A leucine at the start of one helix leaves its backbone open for hydrogen bonding, and the site studied here spreads out around it. The target is a carboxymuconolactone decarboxylase-like domain-containing protein from Fundidesulfovibrio, and the binder is a nanobody. Every outcome below is a prediction drawn from computed models of the two proteins together, and neither structures nor binding have been measured.

Target sequence: MAEDRIEAGRAVLASLDPGNEAMLRQAFDQTAPGMTEMILGFFGDVYARPGLPLRERMLVTLAALAALGHAQPQIAAHVKNALNVGLTREEIAEVFMQVSGYAGFPAALNALATARAVFEQDS

Starting nanobody: QVQLQESGGGLVQPGGSLRLSCAASGSIFSDLAMGWYRQAPGKQRELVAAIGVRGKTYYADSVKGRFTISRDNAKNTVYLQMNSLKPEDTAVYYCTAFDIDTNKLYWGQGTQVTVSS

The predicted pose of the binder on its target:
Amino acid sequence: MAEDRIEAGRAVLASLDPGNEAMLRQAFDQTAPGMTEMILGFFGDVYARPGLPLRERMLVTLAALAALGHAQPQIAAHVKNALNVGLTREEIAEVFMQVSGYAGFPAALNALATARAVFEQDS
Amino acid sequence: QVQLQESGGGLVQPGGSLRLSCAASGSIFSDLAMGWYRQAPGKQRELVAAIGVRGKTYYADSVKGRFTISRDNAKNTVYLQMNSLKPEDTAVYYCTAFDIDTNKLYWGQGTQVTVSS
Repeated sequence: MAEDRIEAGRAVLASLDPGNEAMLRQAFDQTAPGMTEMILGFFGDVYARPGLPLRERMLVTLAALAALGHAQPQIAAHVKNALNVGLTREEIAEVFMQVSGYAGFPAALNALATARAVFEQDS
Repeated sequence: QVQLQESGGGLVQPGGSLRLSCAASGSIFSDLAMGWYRQAPGKQRELVAAIGVRGKTYYADSVKGRFTISRDNAKNTVYLQMNSLKPEDTAVYYCTAFDIDTNKLYWGQGTQVTVSS
């Protein structure tokens, strides 16, 4: 069977949280038809590449989102995903601490506050 | 490289139970996110249940409360306990593994489950 970018992305999202695709479809299929497929394609094209394991890809994801300074809902979702694949709270905090040197303390503190809220829910 | 072997399928009466097993080899089992898909004749393949590397579980709405997924890392095996079976559960059931170190998805050959009076 030839590899399908959508199926590869589906597998990645399911490994992060098997409910991820259902959540995206519930949230966006009516408002933005095709958006879920674009997201699945992105995960297939990038995250399914063998050159960087999934846990490391989550570190890159968290750092990039934190550096934006305003992506708190996406940070929260991906902190949960990172925990699900075995990243520790300590590793996640280290990522956001490191971001302070490149994107400034406000972005890093916003990301840390978002992560703390997720950690309290995960208990 | 990962190999998956399903077992436990068969014919069962409505209301009955079955336990599917899937033994994995060829990789570190604790790095495998495991799942069960099913495909009924004439229908699209669907995710039934999944269990992540940290043990978080997911169930399709159609099976919640009736099916339980579990993993035994000592035996490199994932289980699907299927209770209160209905004719609508009739399908080929496929075990899957996603290896989070390689980002590859693996499929078993499938095991038939038939629920009929």

Residues are numbered sequentially along each chain, without an antibody numbering scheme. At the start, the binder's CDR3 loop lies against the target's Leu54, the loop before it and the helix carrying Ala11 and Ser15. CDR2 reaches target Asp17, Pro18, Asn84 and Val85, while Asp31 in CDR1 pairs with target Arg55. Each trial makes one edit to the parent, meaning the best design so far, and is compared with it.

Trial 1. What happens with histidine in place of Asn103, in the binder's CDR3?

Result: Predicted affinity decreases sharply. The asparagine hydrogen-bonds to the backbone of target Tyr47, Arg49 and Leu52 and rests against Ala48. The histidine variant cannot be placed on the target with confidence, so its contacts are unknown. A ring may fit poorly where a compact amide sat.

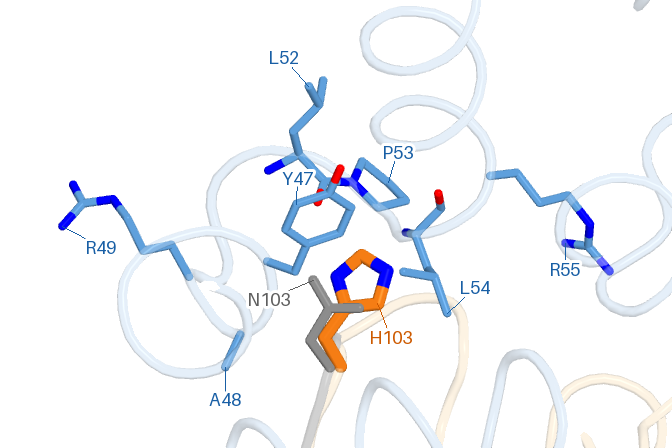
Histidine in place of Asn103, laid onto the parent's pose near target Tyr47, Arg49 and Leu52, with the old side chain gray, the new one orange and target residues blue. Here and below, any dashes link polar atoms that lie close in one sampled model; a bond that most other predictions lack is treated as absent in the text.

Trial 2. How does phenylalanine in place of Tyr58, in CDR2, compare?

Result: It ranks about level with the parent, which stays. Both rings lie against target Pro18 and Gly19, suggesting that the tyrosine's hydroxyl adds little.

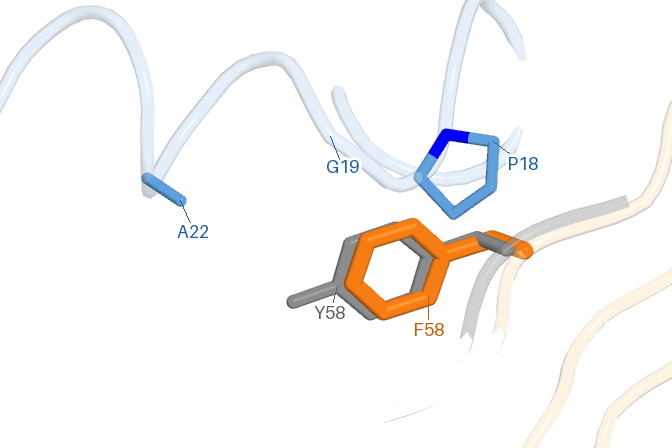
Phenylalanine in place of Tyr58, beside target Pro18 and Gly19.

Trial 3. What follows from valine in place of Asn103 in CDR3?

Result: The variant is expected to be a far weaker binder. Again the model settles on no reliable arrangement. Valine's side chain cannot hydrogen-bond, so it presumably leaves the backbone of target Tyr47, Arg49 and Leu52 without the partner that asparagine provides.

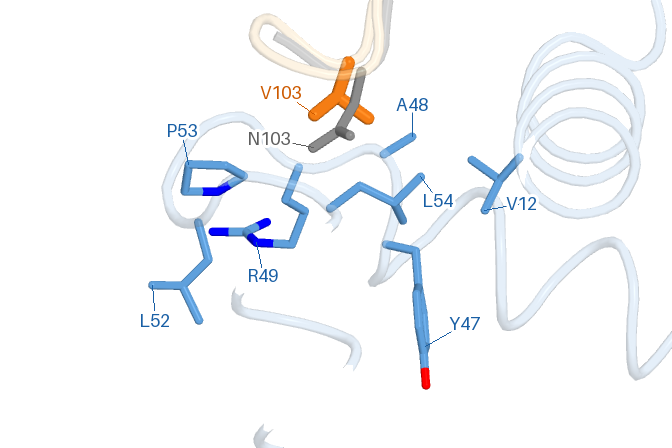
Valine in place of Asn103, near target Tyr47, Ala48, Arg49 and Leu52.

Trial 4. What does methionine in place of Arg54 do in the binder's CDR2?

Result: Predicted affinity increases, and this design becomes the parent. The arginine lies against target Asn84 without forming a salt bridge. Methionine keeps that contact and adds Gly86. A flexible, uncharged chain may suit this helix end better than a charge with no partner.

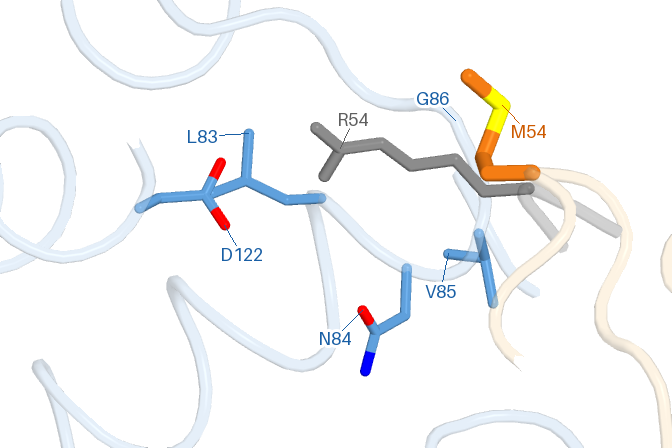
Methionine in place of Arg54, beside target Asn84, Val85 and Gly86.

Trial 5. How does the binder fare with valine in place of Tyr58 in CDR2?

Result: It ranks lower. Tyrosine covers target Pro18 and Gly19, whereas the shorter, branched valine reaches only Pro18. Valine may give up the ring's coverage while offering nothing in exchange.

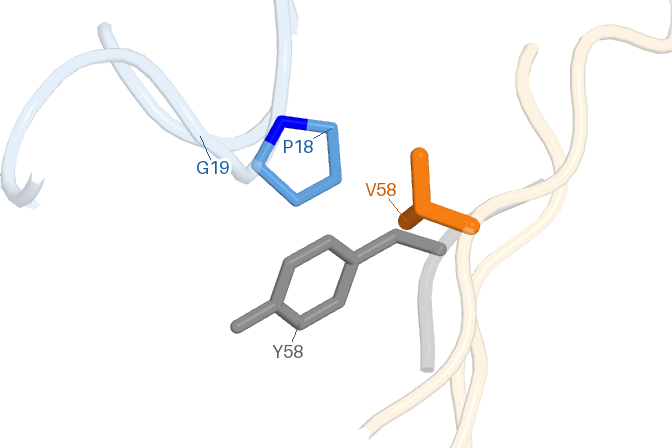
Valine in place of Tyr58, beside target Pro18 and Gly19.

Trial 6. What is the effect of leucine in place of the binder's Met54 in CDR2?

Result: The edit is computed to be unfavorable. Leucine still touches target Gly86 but lets go of Asn84. Both side chains are nonpolar, so methionine's advantage probably comes from a longer, unbranched shape that spans the two.

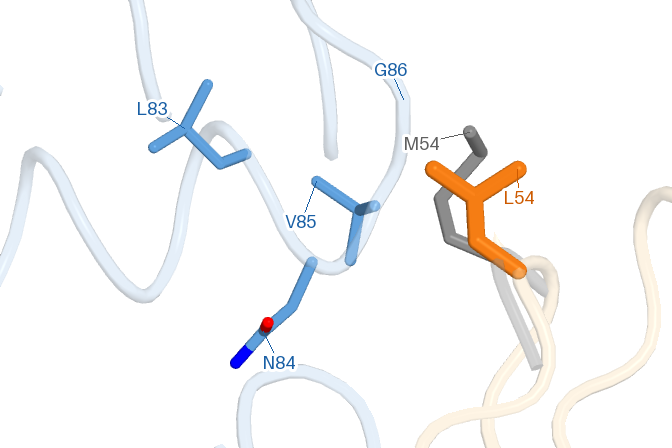
Leucine in place of Met54, beside target Asn84 and Gly86.

Trial 7. What happens with glycine in place of Tyr58 in CDR2?

Result: The design ranks higher and becomes the parent, carrying Met54 and Gly58 forward. The ring's contact with target Pro18 and Gly19 shrinks to a graze of Pro18, but contacts appear elsewhere. The binder's framework Arg45 forms a salt bridge with target Glu7, its Met54 reaches Val85, and its Lys56 meets Pro18. Removing the side chain altogether may let the nanobody settle differently on the target.

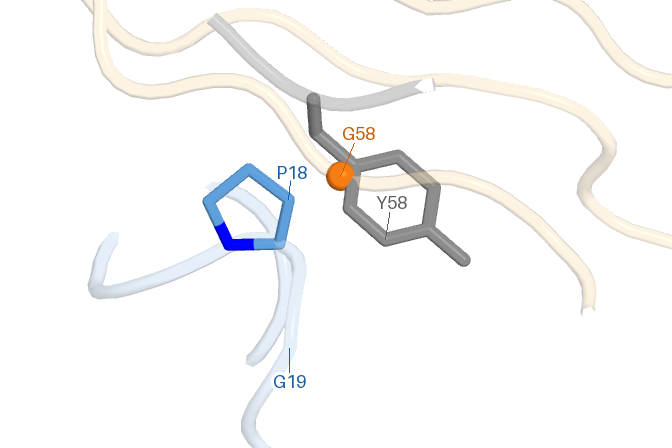
Glycine in place of Tyr58, beside target Pro18 and Gly19.

Trial 8. How does serine in place of Gly58, in CDR2, affect the design?

Result: Predicted affinity decreases steeply. Serine makes fuller contact with target Pro18 than glycine does, which by itself does not explain the loss. The parent's fit may depend on glycine's backbone freedom or lack of a side chain. Size alone is no guide, since aromatic rings outrank valine at this position.

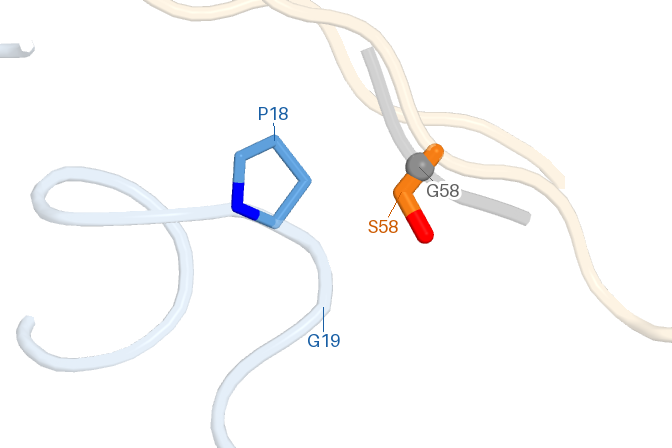
Serine in place of Gly58, beside target Pro18 and Gly19.

Trial 9. On the current parent, what does histidine in place of Asn103 do in CDR3?

Result: It ranks far lower. In this parent, asparagine bonds to the backbone of target Tyr47, Arg49, Leu52 and Leu54. Histidine trades the Leu52 bond for one to Ala48 and also touches Pro53. Meanwhile, binder Ile100 loses target Arg55, and binder Leu105 and Trp107 lose Glu7. The ring can hydrogen-bond, but making room for it seems to disturb the surrounding interface.

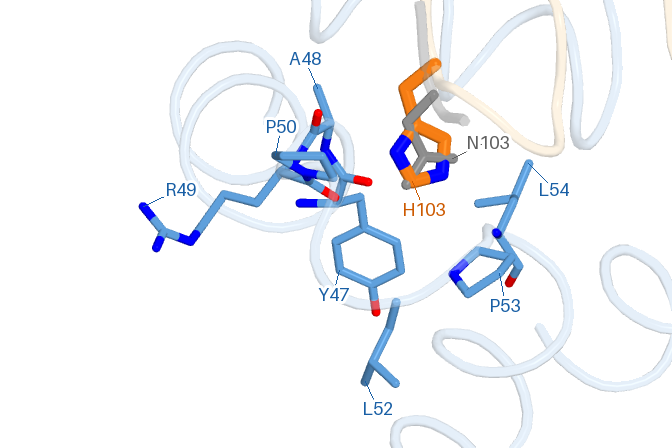
Histidine in place of Asn103, near target Tyr47, Ala48, Arg49, Leu52, Pro53 and Leu54.

Trial 10. What comes of serine in place of Ile100 in CDR3?

Result: A much weaker binder is expected. Serine keeps the main-chain hydrogen bond and side-chain contact with target Leu54 but falls short of Arg55. The salt bridge from binder Asp31 to Arg55 disappears too, along with the contacts of binder Met54 with Val85 and binder Leu105 with Glu7. Isoleucine's nonpolar bulk may steady this whole region.

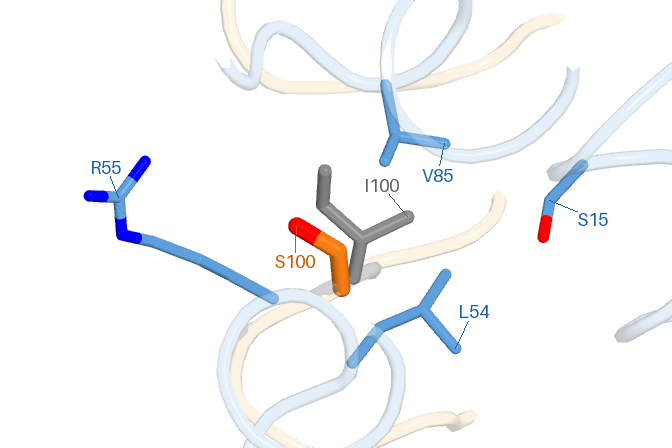
Serine in place of Ile100, beside target Leu54 and Arg55.

Trial 11. How does aspartate in place of the binder's Ala50, at the base of CDR2, perform?

Result: The change is computed to be unfavorable. Aspartate retains alanine's contact with target Pro18 and adds Ala14, but binder Lys56 no longer lies against Asp17 and binder Phe98 leaves Ser15. A carboxylate probably sits poorly against nonpolar alanine and proline, close to the target's acidic Asp17.

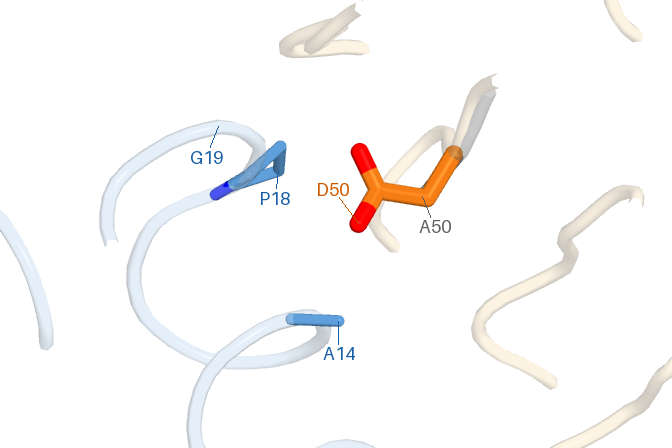
Aspartate in place of Ala50, beside target Ala14 and Pro18.

Trial 12. What happens with tryptophan in place of the binder's Val53 in CDR2?

Result: Predicted affinity decreases by a wide margin. Tryptophan meets target Val85, as valine does, and gains no new partner. Binder Met54 loses Val85, binder Asp31 loses its salt bridge to Arg55, and binder Leu105 loses Glu7. The large ring likely pushes neighboring parts of the interface apart.

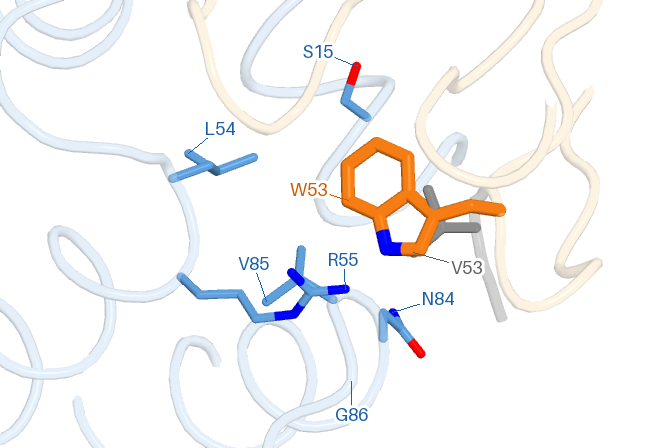
Tryptophan in place of Val53, near target Arg55, Asn84 and Val85.

Trial 13. What does glutamate in place of Asp101 do in CDR3?

Result: Predicted affinity is essentially unchanged, and the parent stays. Aspartate only brushes target Pro53, while the longer glutamate forms a salt bridge with Arg55. That arginine already pairs with binder Asp31, which may be why another acidic partner adds little.

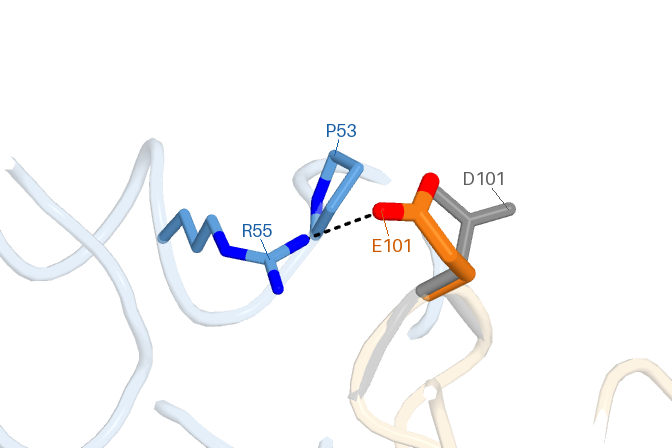
Glutamate in place of Asp101, beside target Pro53 and Arg55.

Trial 14. How does tyrosine in place of Thr57, in CDR2, compare?

Result: The two designs rank about equally, so threonine is kept. Either residue only skims target Pro18, and the added ring appears to find no useful surface.

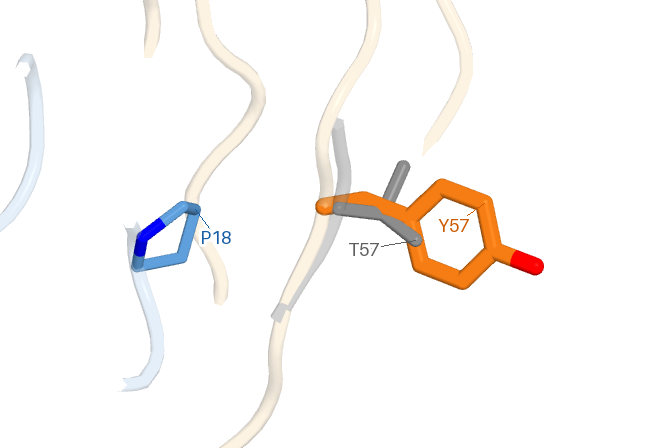
Tyrosine in place of Thr57, near target Pro18.

Trial 15. What is the outcome of glycine in place of Asn103 in CDR3?

Result: It is expected to be a weaker binder. The hydrogen bonds to the backbone of target Tyr47, Arg49, Leu52 and Leu54 vanish, leaving a faint touch on Ala48. The loss is milder than with histidine or valine, which suggests that a vacancy here costs less than an ill-fitting side chain.

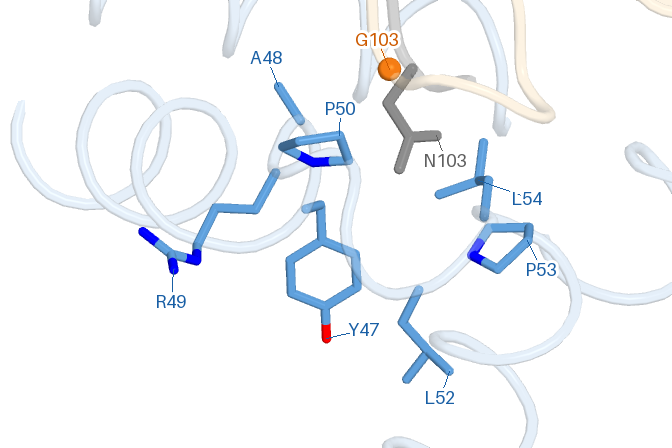
Glycine in place of Asn103, near target Tyr47, Ala48, Arg49, Leu52 and Leu54.

Trial 16. What follows from threonine in place of Ile28 in CDR1?

Result: The edit is computed to be roughly neutral and is not carried forward. Neither residue holds a consistent contact with the target, so the change in polarity probably has little to act on.

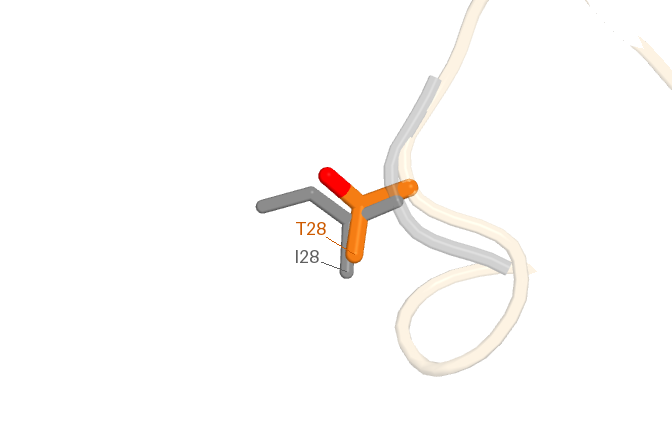
Threonine in place of Ile28, with no target residue near enough to draw.

Trial 17. How does the design fare with glycine in place of Ile100 in CDR3?

Result: Predicted affinity decreases. The main-chain bond to target Leu54 survives, but the packing against Leu54 and Arg55 goes. Binder Asn103 gains contact with target Tyr47, while the binder's Asp31, Met54 and Leu105 lose target Arg55, Val85 and Glu7, respectively. This again points to a supporting role for isoleucine's side chain, though the contacts do not clearly explain why glycine costs less than serine.

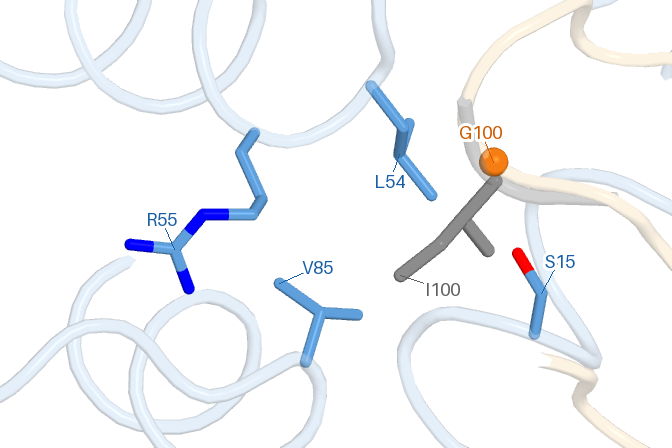
Glycine in place of Ile100, beside target Leu54 and Arg55.

Trial 18. What does tyrosine in place of Ile100 do in CDR3?

Result: The variant ranks lower. Tyrosine keeps isoleucine's main-chain bond and its contacts with target Leu54 and Arg55, and extends to Val85. However, binder Met54 loses Val85, and both the Arg45 salt bridge and the Leu105 contact with target Glu7 are gone. The ring may shift the nanobody, so this position seems to need a particular shape as well as bulk.

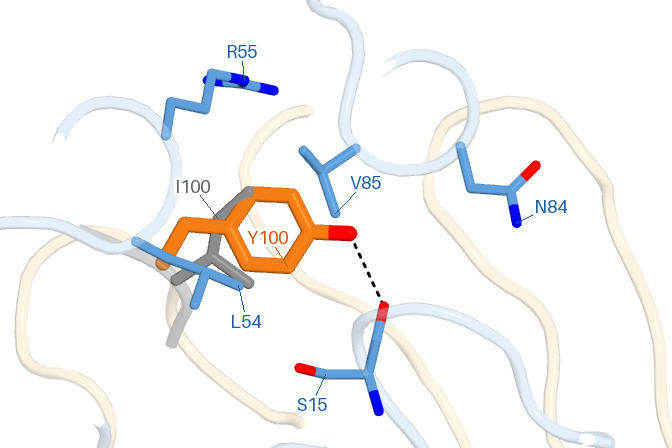
Tyrosine in place of Ile100, beside target Leu54, Arg55 and Val85.

The best design overall comes from trial 7, with methionine in place of Arg54 and glycine in place of Tyr58. It is expected to be a far stronger binder than the starting nanobody, and its interface is modeled with confidence.

Final nanobody: QVQLQESGGGLVQPGGSLRLSCAASGSIFSDLAMGWYRQAPGKQRELVAAIGVMGKTGYADSVKGRFTISRDNAKNTVYLQMNSLKPEDTAVYYCTAFDIDTNKLYWGQGTQVTVSS

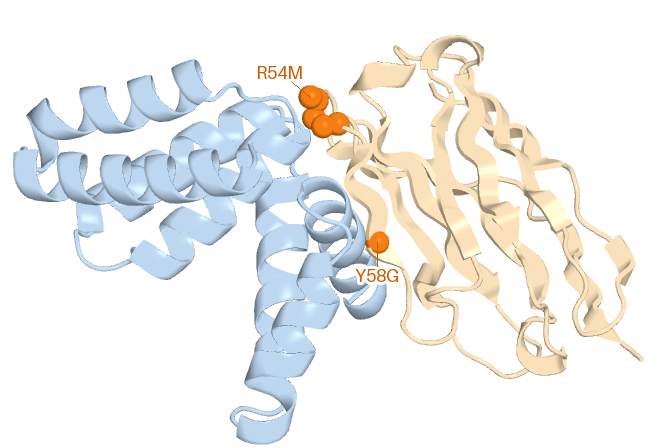
The whole final complex, with the target pale blue, the binder pale orange and the changed positions, Met54 and Gly58, as orange spheres.

For this target, the predictions favor two anchors in the binder's CDR3. Asparagine at 103 offers a compact amide to the target backbone from Tyr47 to Leu54. Isoleucine at 100 pairs a main-chain bond to Leu54 with medium-sized nonpolar packing on Leu54 and Arg55. Every replacement tried at either position ranks lower.

In CDR2, the predictions favor flexible methionine at 54 along target Asn84 to Gly86, and modest valine at 53 against Val85. Beside target Pro18, they favor alanine at 50 and glycine at 58. The final model also has salt bridges from binder Asp31, Arg45 and Lys56 to target Arg55, Glu7 and Asp17, respectively. Binder Ala33, Tyr37, Phe98, Leu105 and Trp107 line the target helix from Glu7 to Ser15. None of these supporting residues is edited directly, so their individual worth is untested.

The predictions argue against aspartate at binder position 50, tryptophan at 53, leucine or arginine at 54, and serine or valine at 58, while the edits tried at 28, 57 and 101 make little difference. Above all, they discourage adding a local contact at the expense of the fit across the rest of the site.